The target was the SUKH-3 immunity protein of a toxin-antitoxin system from *Saccharothrix*; the sequence used may be a single domain of it.

Target sequence: MPESCARALRAALPLTVDGASWGDDEVLTLSGAGWSLAASCAWRVVGERLRFGWESEDARALVDRMVGLDVVGCEPQSAFFPADPRFLMSDGTALELFSAHHLEPWVMTVGGTTFVASPSAAEWVGHAFDV

Starting binder, a 94-residue minibinder and the first reference: SNFKVEYYLIYEKKDKDDKDNKYKVTLIQKILDKDGDVFSVYAKVVITKDKDSGDIDYEIEDFSDGADDDEIKDSFYDYLDDGNLDDIVDEIER

This is the structural model for those sequences.
Amino acid sequence: MPESCARALRAALPLTVDGASWGDDEVLTLSGAGWSLAASCAWRVVGERLRFGWESEDARALVDRMVGLDVVGCEPQSAFFPADPRFLMSDGTALELFSAHHLEPWVMTVGGTTFVASPSAAEWVGHAFDV
Amino acid sequence: SNFKVEYYLIYEKKDKDDKDNKYKVTLIQKILDKDGDVFSVYAKVVITKDKDSGDIDYEIEDFSDGADDDEIKDSFYDYLDDGNLDDIVDEIER
Repeated sequence: MPESCARALRAALPLTVDGASWGDDEVLTLSGAGWSLAASCAWRVVGERLRFGWESEDARALVDRMVGLDVVGCEPQSAFFPADPRFLMSDGTALELFSAHHLEPWVMTVGGTTFVASPSAAEWVGHAFDV
Repeated sequence: SNFKVEYYLIYEKKDKDDKDNKYKVTLIQKILDKDGDVFSVYAKVVITKDKDSGDIDYEIEDFSDGADDDEIKDSFYDYLDDGNLDDIVDEIER
């Protein structure tokens, strides 16, 4: 995750999930007061002995159960892949996003700033609206 | 230049009493290329383990759109053939 996005997110944590959806439009959406996430890319939820993702049989139910959780942290998925996030959830699970090469894979609004993932640039492109 | 590849797994837990175990997995490959670009591709893999013989076979049913390059497809086969198939089955069965 780019440093500017990580700073904005860290300043806004915890993020309460007031809305969550996954369905036929194939967009994962999380939202709450002053923030939102929309992911058109592959994703998974990781927990103790749990590895579910966007095409799992229980994916809709898993996403529905995110309502009422908090995002309590964000970290890179590994030391070598800092661009795509691993969101730490208050129930001990993590949500991981996996960008595709040529798509606008995910968009996050937090702290009045919108961040658009850009795999081709290896970093997020932040949209600052205070110019 | 640092060219890096890492793999991430999605699976469904399966009943251990099934004699012809089929494990449906999605194997996600995350790539950092030499230009510093990061992207992900994936393959849908069906793994079959014969409970009587212990023989493990697999088939890749599908690749994501971004994995049309033969070198990327070959890297999935190389990963699965390099002992990681057994590790995947062990994780699911644990």

All structures and binding effects described here were computed, not measured, and any of them may be mistaken.

## Trial 1: K to Y at position 30

The first variant carried a single swap, K to Y at position 30 of the binder. Its predicted effect on binding was strongly unfavorable, and the reference was kept. K30 lay on the second strand, against the target's F80-F81 region, where it packed on F81 and F98 and formed a salt bridge with D84. Y30 still touched F81 and D84 and hydrogen-bonded to D84, but the ion pair was gone and the binder shifted in its modelled pose. A neutral phenol probably answered the acidic D84 less well than a lysine did.

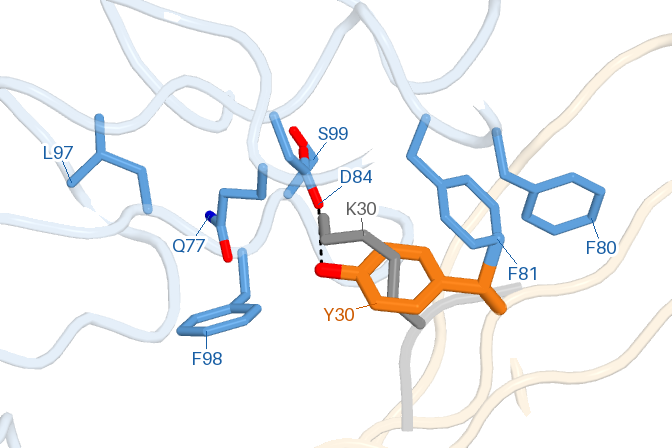
K to Y at position 30, with the old side chain in gray, the new one in orange and target residues including F80, F81, D84 and F98 in blue. Dashes in these pictures mark polar contacts in a single prediction; a bond that most other predictions lack is treated as absent in the text.

## Trial 2: K to R at position 4 and I to F at position 10

This variant combined K to R at position 4 with I to F at position 10, both on the binder's first strand. The pair was predicted to destabilize the complex with the target, and the reference stood. R4 packed on the target's F80 just as K4 had. I10 had rested on R44, F52, G53 and W54; F10 kept R44 and W54, lost F52 and G53, and reached A42, W43 and F98 instead. Nearby, the backbone pairing of Y11 with the target's R51 disappeared. The larger aromatic ring may have fitted poorly, although the two swaps were not tested apart.

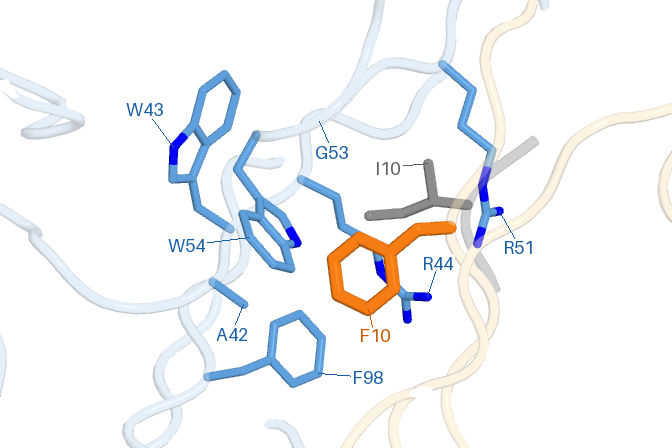
I to F at position 10, shown with target residues including W43, R44, G53, W54 and F98.

## Trial 3: K to S at position 34 and V to A at position 38

Two swaps were made together: K to S at position 34, in a loop, and V to A at position 38, on the third strand. Their combined effect on binding was predicted to be favorable, by a plain margin, and this variant became the new reference. Neither K34 nor S34 held a steady contact with the target. V38 had packed on the target's F81 and paired through its backbone with P119; A38 kept only the packing. The S40 side chain also lost its hydrogen bond to the backbone of S99. The contacts therefore do not explain the gain, and it cannot be assigned to either swap.

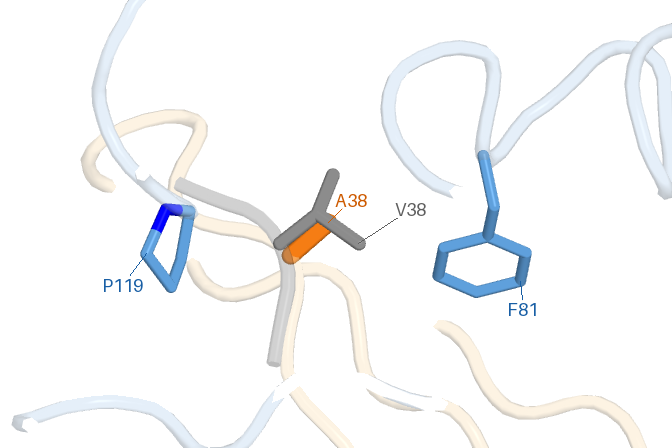
V to A at position 38, shown with F81 and P119 of the target.

## Trial 4: Y to P at position 8

The swap was Y to P at position 8, in the middle of the binder's first strand. Its effect on binding was computed as unfavorable, and severely so; the reference did not change. Y8 had packed on the target's R44 and F98. P8 could not be placed reliably, so its own contacts cannot be read. Proline lacks the backbone hydrogen that strands use for pairing and also removes the aromatic ring, so either loss could have contributed.

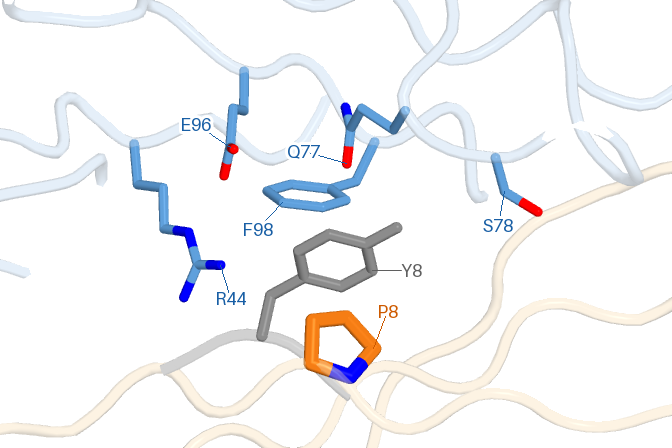
Y to P at position 8, shown with R44, Q77, S78, E96 and F98 of the target.

## Trial 5: E to K at position 12

Here E became K at position 12, in the loop after the first strand. The variant was predicted to destabilize the complex heavily, and the reference was retained. E12 had packed on the target's S56 and hydrogen-bonded to the backbone of E57, despite lying close to that residue's like charge. K12 made no lasting contact, while K44 of the binder newly packed on E55. On charge alone, lysine might have been expected to suit this acidic stretch. The loss of the E12 hydrogen bond probably mattered more than the relief of repulsion.

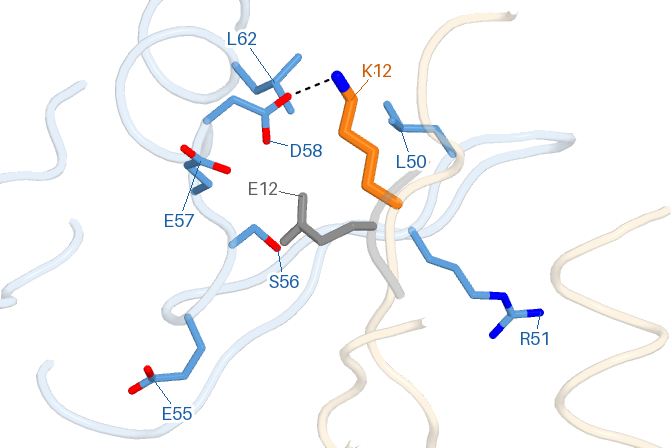
E to K at position 12, shown with target residues including R51, E55, S56, E57 and D58.

## Trial 6: K to I at position 44

This variant replaced K with I at position 44, on the third strand. The effect on binding was predicted to be neutral, and the reference was left in place. K44 had formed a salt bridge with the target's E55, whereas I44 only grazed that residue. Elsewhere, the backbone of R94 gained a hydrogen bond to the target's R49. The ion pair at position 44 seemingly contributed little, perhaps because the new bond offset its loss.

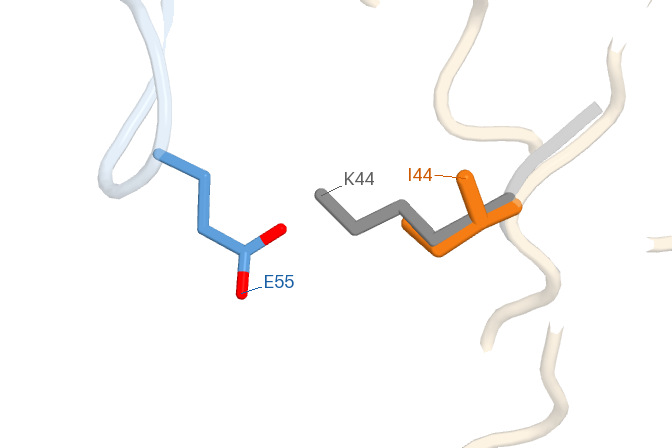
K to I at position 44, shown with E55 of the target.

## Trial 7: I to V at position 10

Position 10 was changed again, this time from I to V. The modelled effect on binding was null, and the reference was not replaced. In the reference, I10 packed on the target's R44, F52 and W54. V10 stayed on R44 and F52 but no longer reached W54. Valine is smaller yet still greasy, which may be why the loss of one contact cost so little.

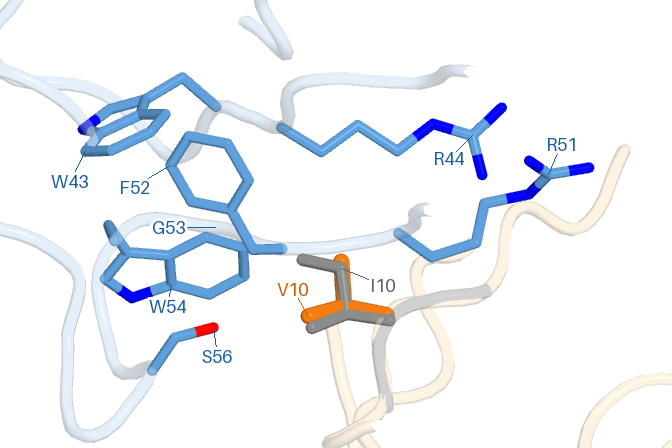
I to V at position 10, shown with target residues including R44, F52, G53 and W54.

## Trial 8: E to N at position 6

The swap was E to N at position 6, on the first strand. It was predicted to destabilize the complex by a wide margin, so the reference was kept. E6 had hydrogen-bonded to the target's S78 and packed on F81. N6 had no dependable placement in the model, and neither contact could be confirmed. Asparagine is polar but shorter and uncharged, and it may not have been able to replace the glutamate.

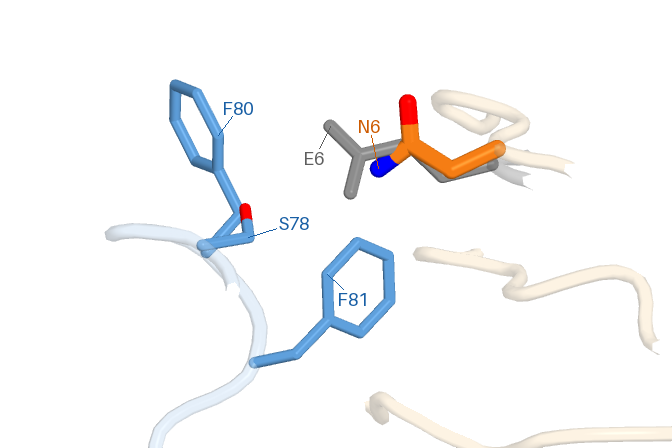
E to N at position 6, shown with S78, F80 and F81 of the target.

## Trial 9: L to E at position 32

At position 32, on the second strand, L was replaced by E. The effect on binding was predicted to be highly detrimental, and the reference remained. L32 had packed on the target's F81, but E32 scarcely met it. Three other interactions also vanished: the backbone pairing of Y11 with R51, the E12 hydrogen bond to the backbone of E57, and the K30 hydrogen bond to Q77. A charged group was probably a poor partner for an aromatic ring.

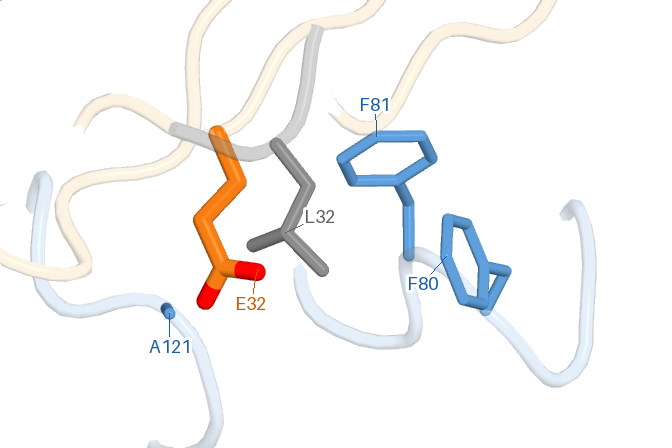
L to E at position 32, shown with F80, F81 and A121 of the target.

## Trial 10: I to M at position 10 and Y to G at position 11

Two neighbors on the first strand were swapped: I to M at position 10 and Y to G at position 11. Together they were computed to have an unfavorable effect on binding, and the reference was unchanged. M10 held on to the target's F52 and W54 and added G53, but left R44. Y11 had packed on R51 and paired with it through the backbone; G11 had almost no contact there. Losing the tyrosine side chain is a plausible cause, though the pair was not separated.

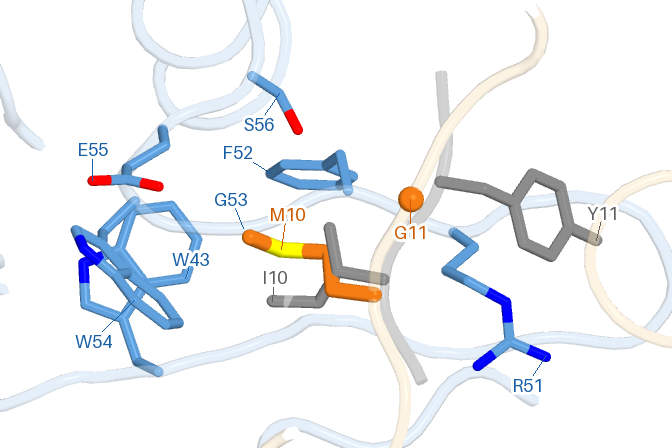
I to M at position 10 and Y to G at position 11, shown with target residues including R51, F52, G53 and W54.

## Trial 11: S to N at position 40

This variant carried S to N at position 40, on the third strand. The swap was predicted to stabilize the complex, again by a plain margin, and the variant became the new reference. S40 had packed on the target's F98 and paired through its backbone with S99. N40 kept the F98 contact, and its side chain hydrogen-bonded to D84 and to the backbone of S99. Asparagine's longer polar side chain, able to both donate and accept hydrogen bonds, probably suited this site. Around it, E6 moved from F81 to F80, and the Y8 side chain gained a hydrogen bond to the backbone of Q77.

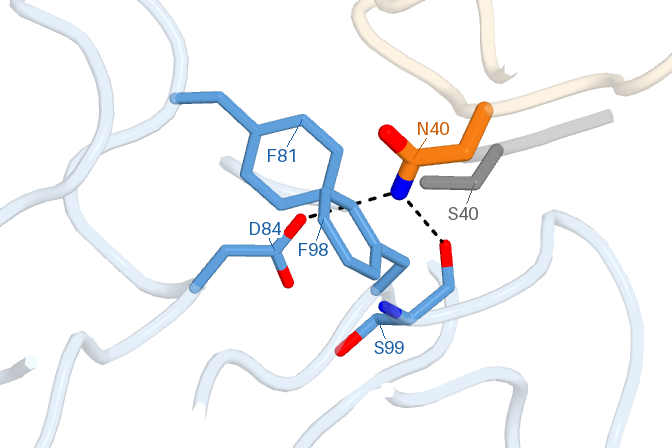
S to N at position 40, shown with F81, D84, F98 and S99 of the target.

## Trial 12: E to D at position 6 and I to M at position 28

E to D at position 6 was combined with I to M at position 28, on the second strand. The pair's predicted effect on binding was strongly detrimental, and the reference was kept. Locally, little was lost: D6 still hydrogen-bonded to the target's S78 and packed on F80, and M28 still covered W54 and F98. However, the binder shifted, and Y11 lost its backbone pairing with R51. The direct contacts do not account for the result, and neither swap can be singled out.

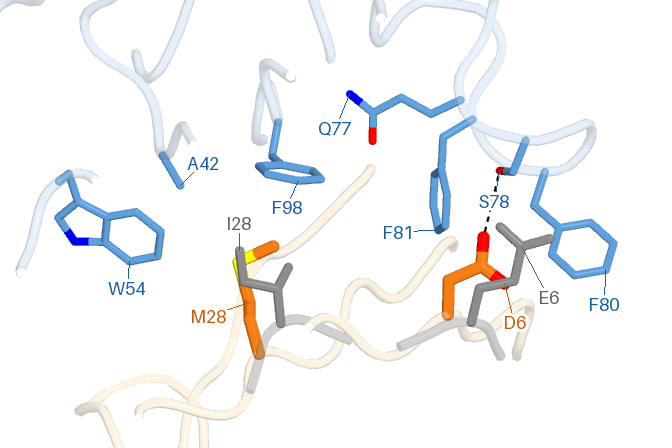
E to D at position 6 and I to M at position 28, shown with target residues including W54, S78, F80, F81 and F98.

## Trial 13: E to K at position 91

The swap was E to K at position 91, on the binder's second helix. The variant was predicted to destabilize the complex severely, and the reference did not change. E91 had packed on the target's R51 and formed a salt bridge with it. K91 could not be positioned with confidence. Placing a positive charge opposite an arginine would be expected to replace attraction with repulsion.

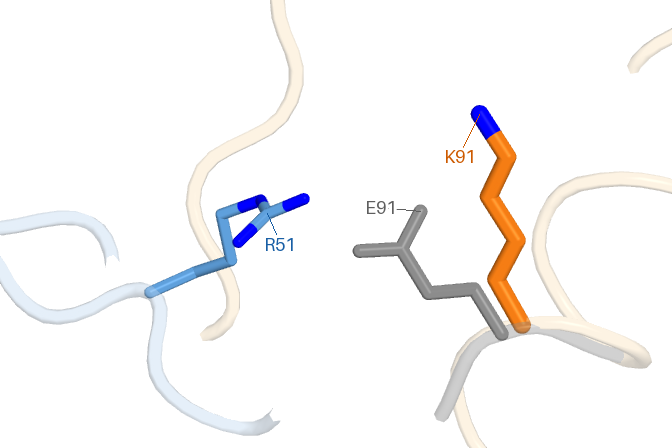
E to K at position 91, with the variant laid onto the earlier design's pose, beside R51 of the target.

## Trial 14: E to M at position 6 and R to Q at position 94

This variant joined E to M at position 6 with R to Q at position 94, in the loop near the binder's end. Its effect on binding was predicted to be very unfavorable, and the reference was retained. M6 lost both the hydrogen bond to the target's S78 and the packing on F80, while Q94 lost the backbone hydrogen bond to R49. The pose also shifted. Methionine cannot replace glutamate's charged hydrogen-bonding group, but the share due to each swap is unknown.

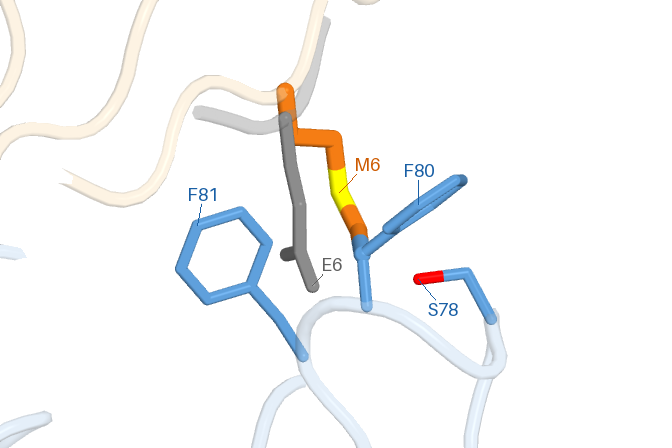
E to M at position 6, with the old binder laid onto the new pose, beside S78, F80 and F81 of the target.

## Trial 15: E to L at position 12 and I to M at position 28

E to L at position 12 was tested with I to M at position 28. The combination was computed to be greatly detrimental to binding, and the reference stood. L12 gave up S56 and the hydrogen bond to the backbone of E57, packing on the target's F52 instead. M28 kept F98 but lost W54, and the binder moved. The lost polar contact at position 12 may have contributed, but position 28 changed too.

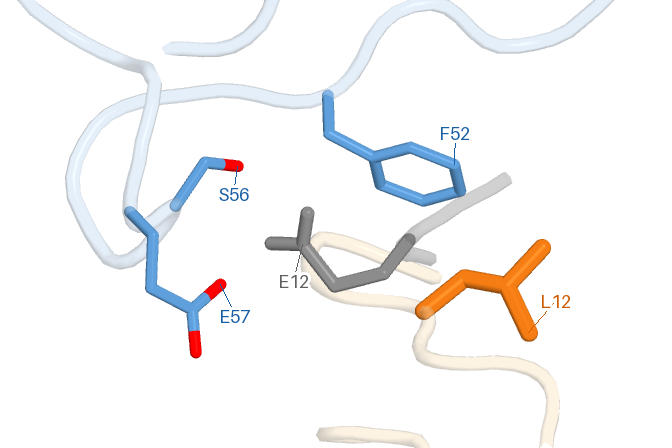
E to L at position 12, shown with F52, S56 and E57 of the target.

## Trial 16: Y to R at position 11 and E to I at position 91

The last variant paired Y to R at position 11 with E to I at position 91. It was predicted to destabilize the complex strongly, and the reference was kept. Y11 and E91 had both met the target's R51, the first by packing and backbone pairing, the second by packing and a salt bridge. Neither replacement was placed reliably. Arginine would bring like charge toward R51, and isoleucine cannot form an ion pair; the two effects were not separated.

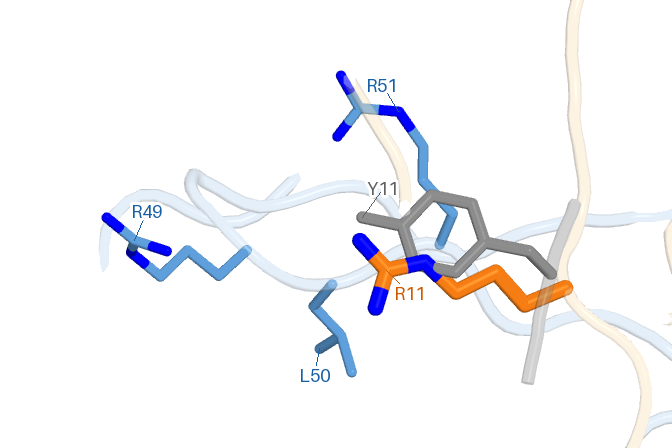
Y to R at position 11, with the variant laid onto the earlier design's pose, beside R49, L50 and R51 of the target.

## The final design

The best design overall was the variant from trial 11, which carried S34, A38 and N40. It was predicted to bind far better than the starting binder.

Final binder sequence: SNFKVEYYLIYEKKDKDDKDNKYKVTLIQKILDSDGDAFNVYAKVVITKDKDSGDIDYEIEDFSDGADDDEIKDSFYDYLDDGNLDDIVDEIER

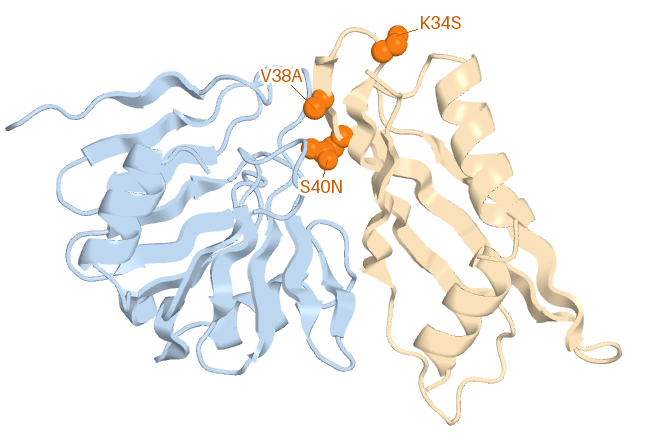
The whole final complex, with the target in pale blue, the binder in pale orange and the side chains that differ from the start as orange spheres.

## What this target wants from a binder

The predictions favor a binder that matches both the greasy and the charged parts of this surface. Against the target's F52 and W54, position 10 called for a greasy side chain of moderate size: I and V performed alike, while F and M appeared only in weaker pairs. Position 32 favored a greasy residue against the F80-F81 region and did not tolerate E. At position 8, Y was favored over P.

Polar positions were more exacting. E at position 6, facing S78, was the best choice tried; N failed alone, while D and M failed in combinations. E at position 12 was likewise favored over K, and probably over L, despite the nearby E57. K at position 30 suited D84 better than Y did, and N at position 40 added hydrogen bonds to D84 and S99.

Around R51, the predictions favor a negative charge at position 91 and advise against a positive one. Y at position 11 also appears worth keeping, although its replacements were tested only in pairs. The salt bridge from position 44 to E55 seemed dispensable. The benefit of S34 with A38 remains unexplained, and M at position 28 is suspect only because both variants carrying it did badly.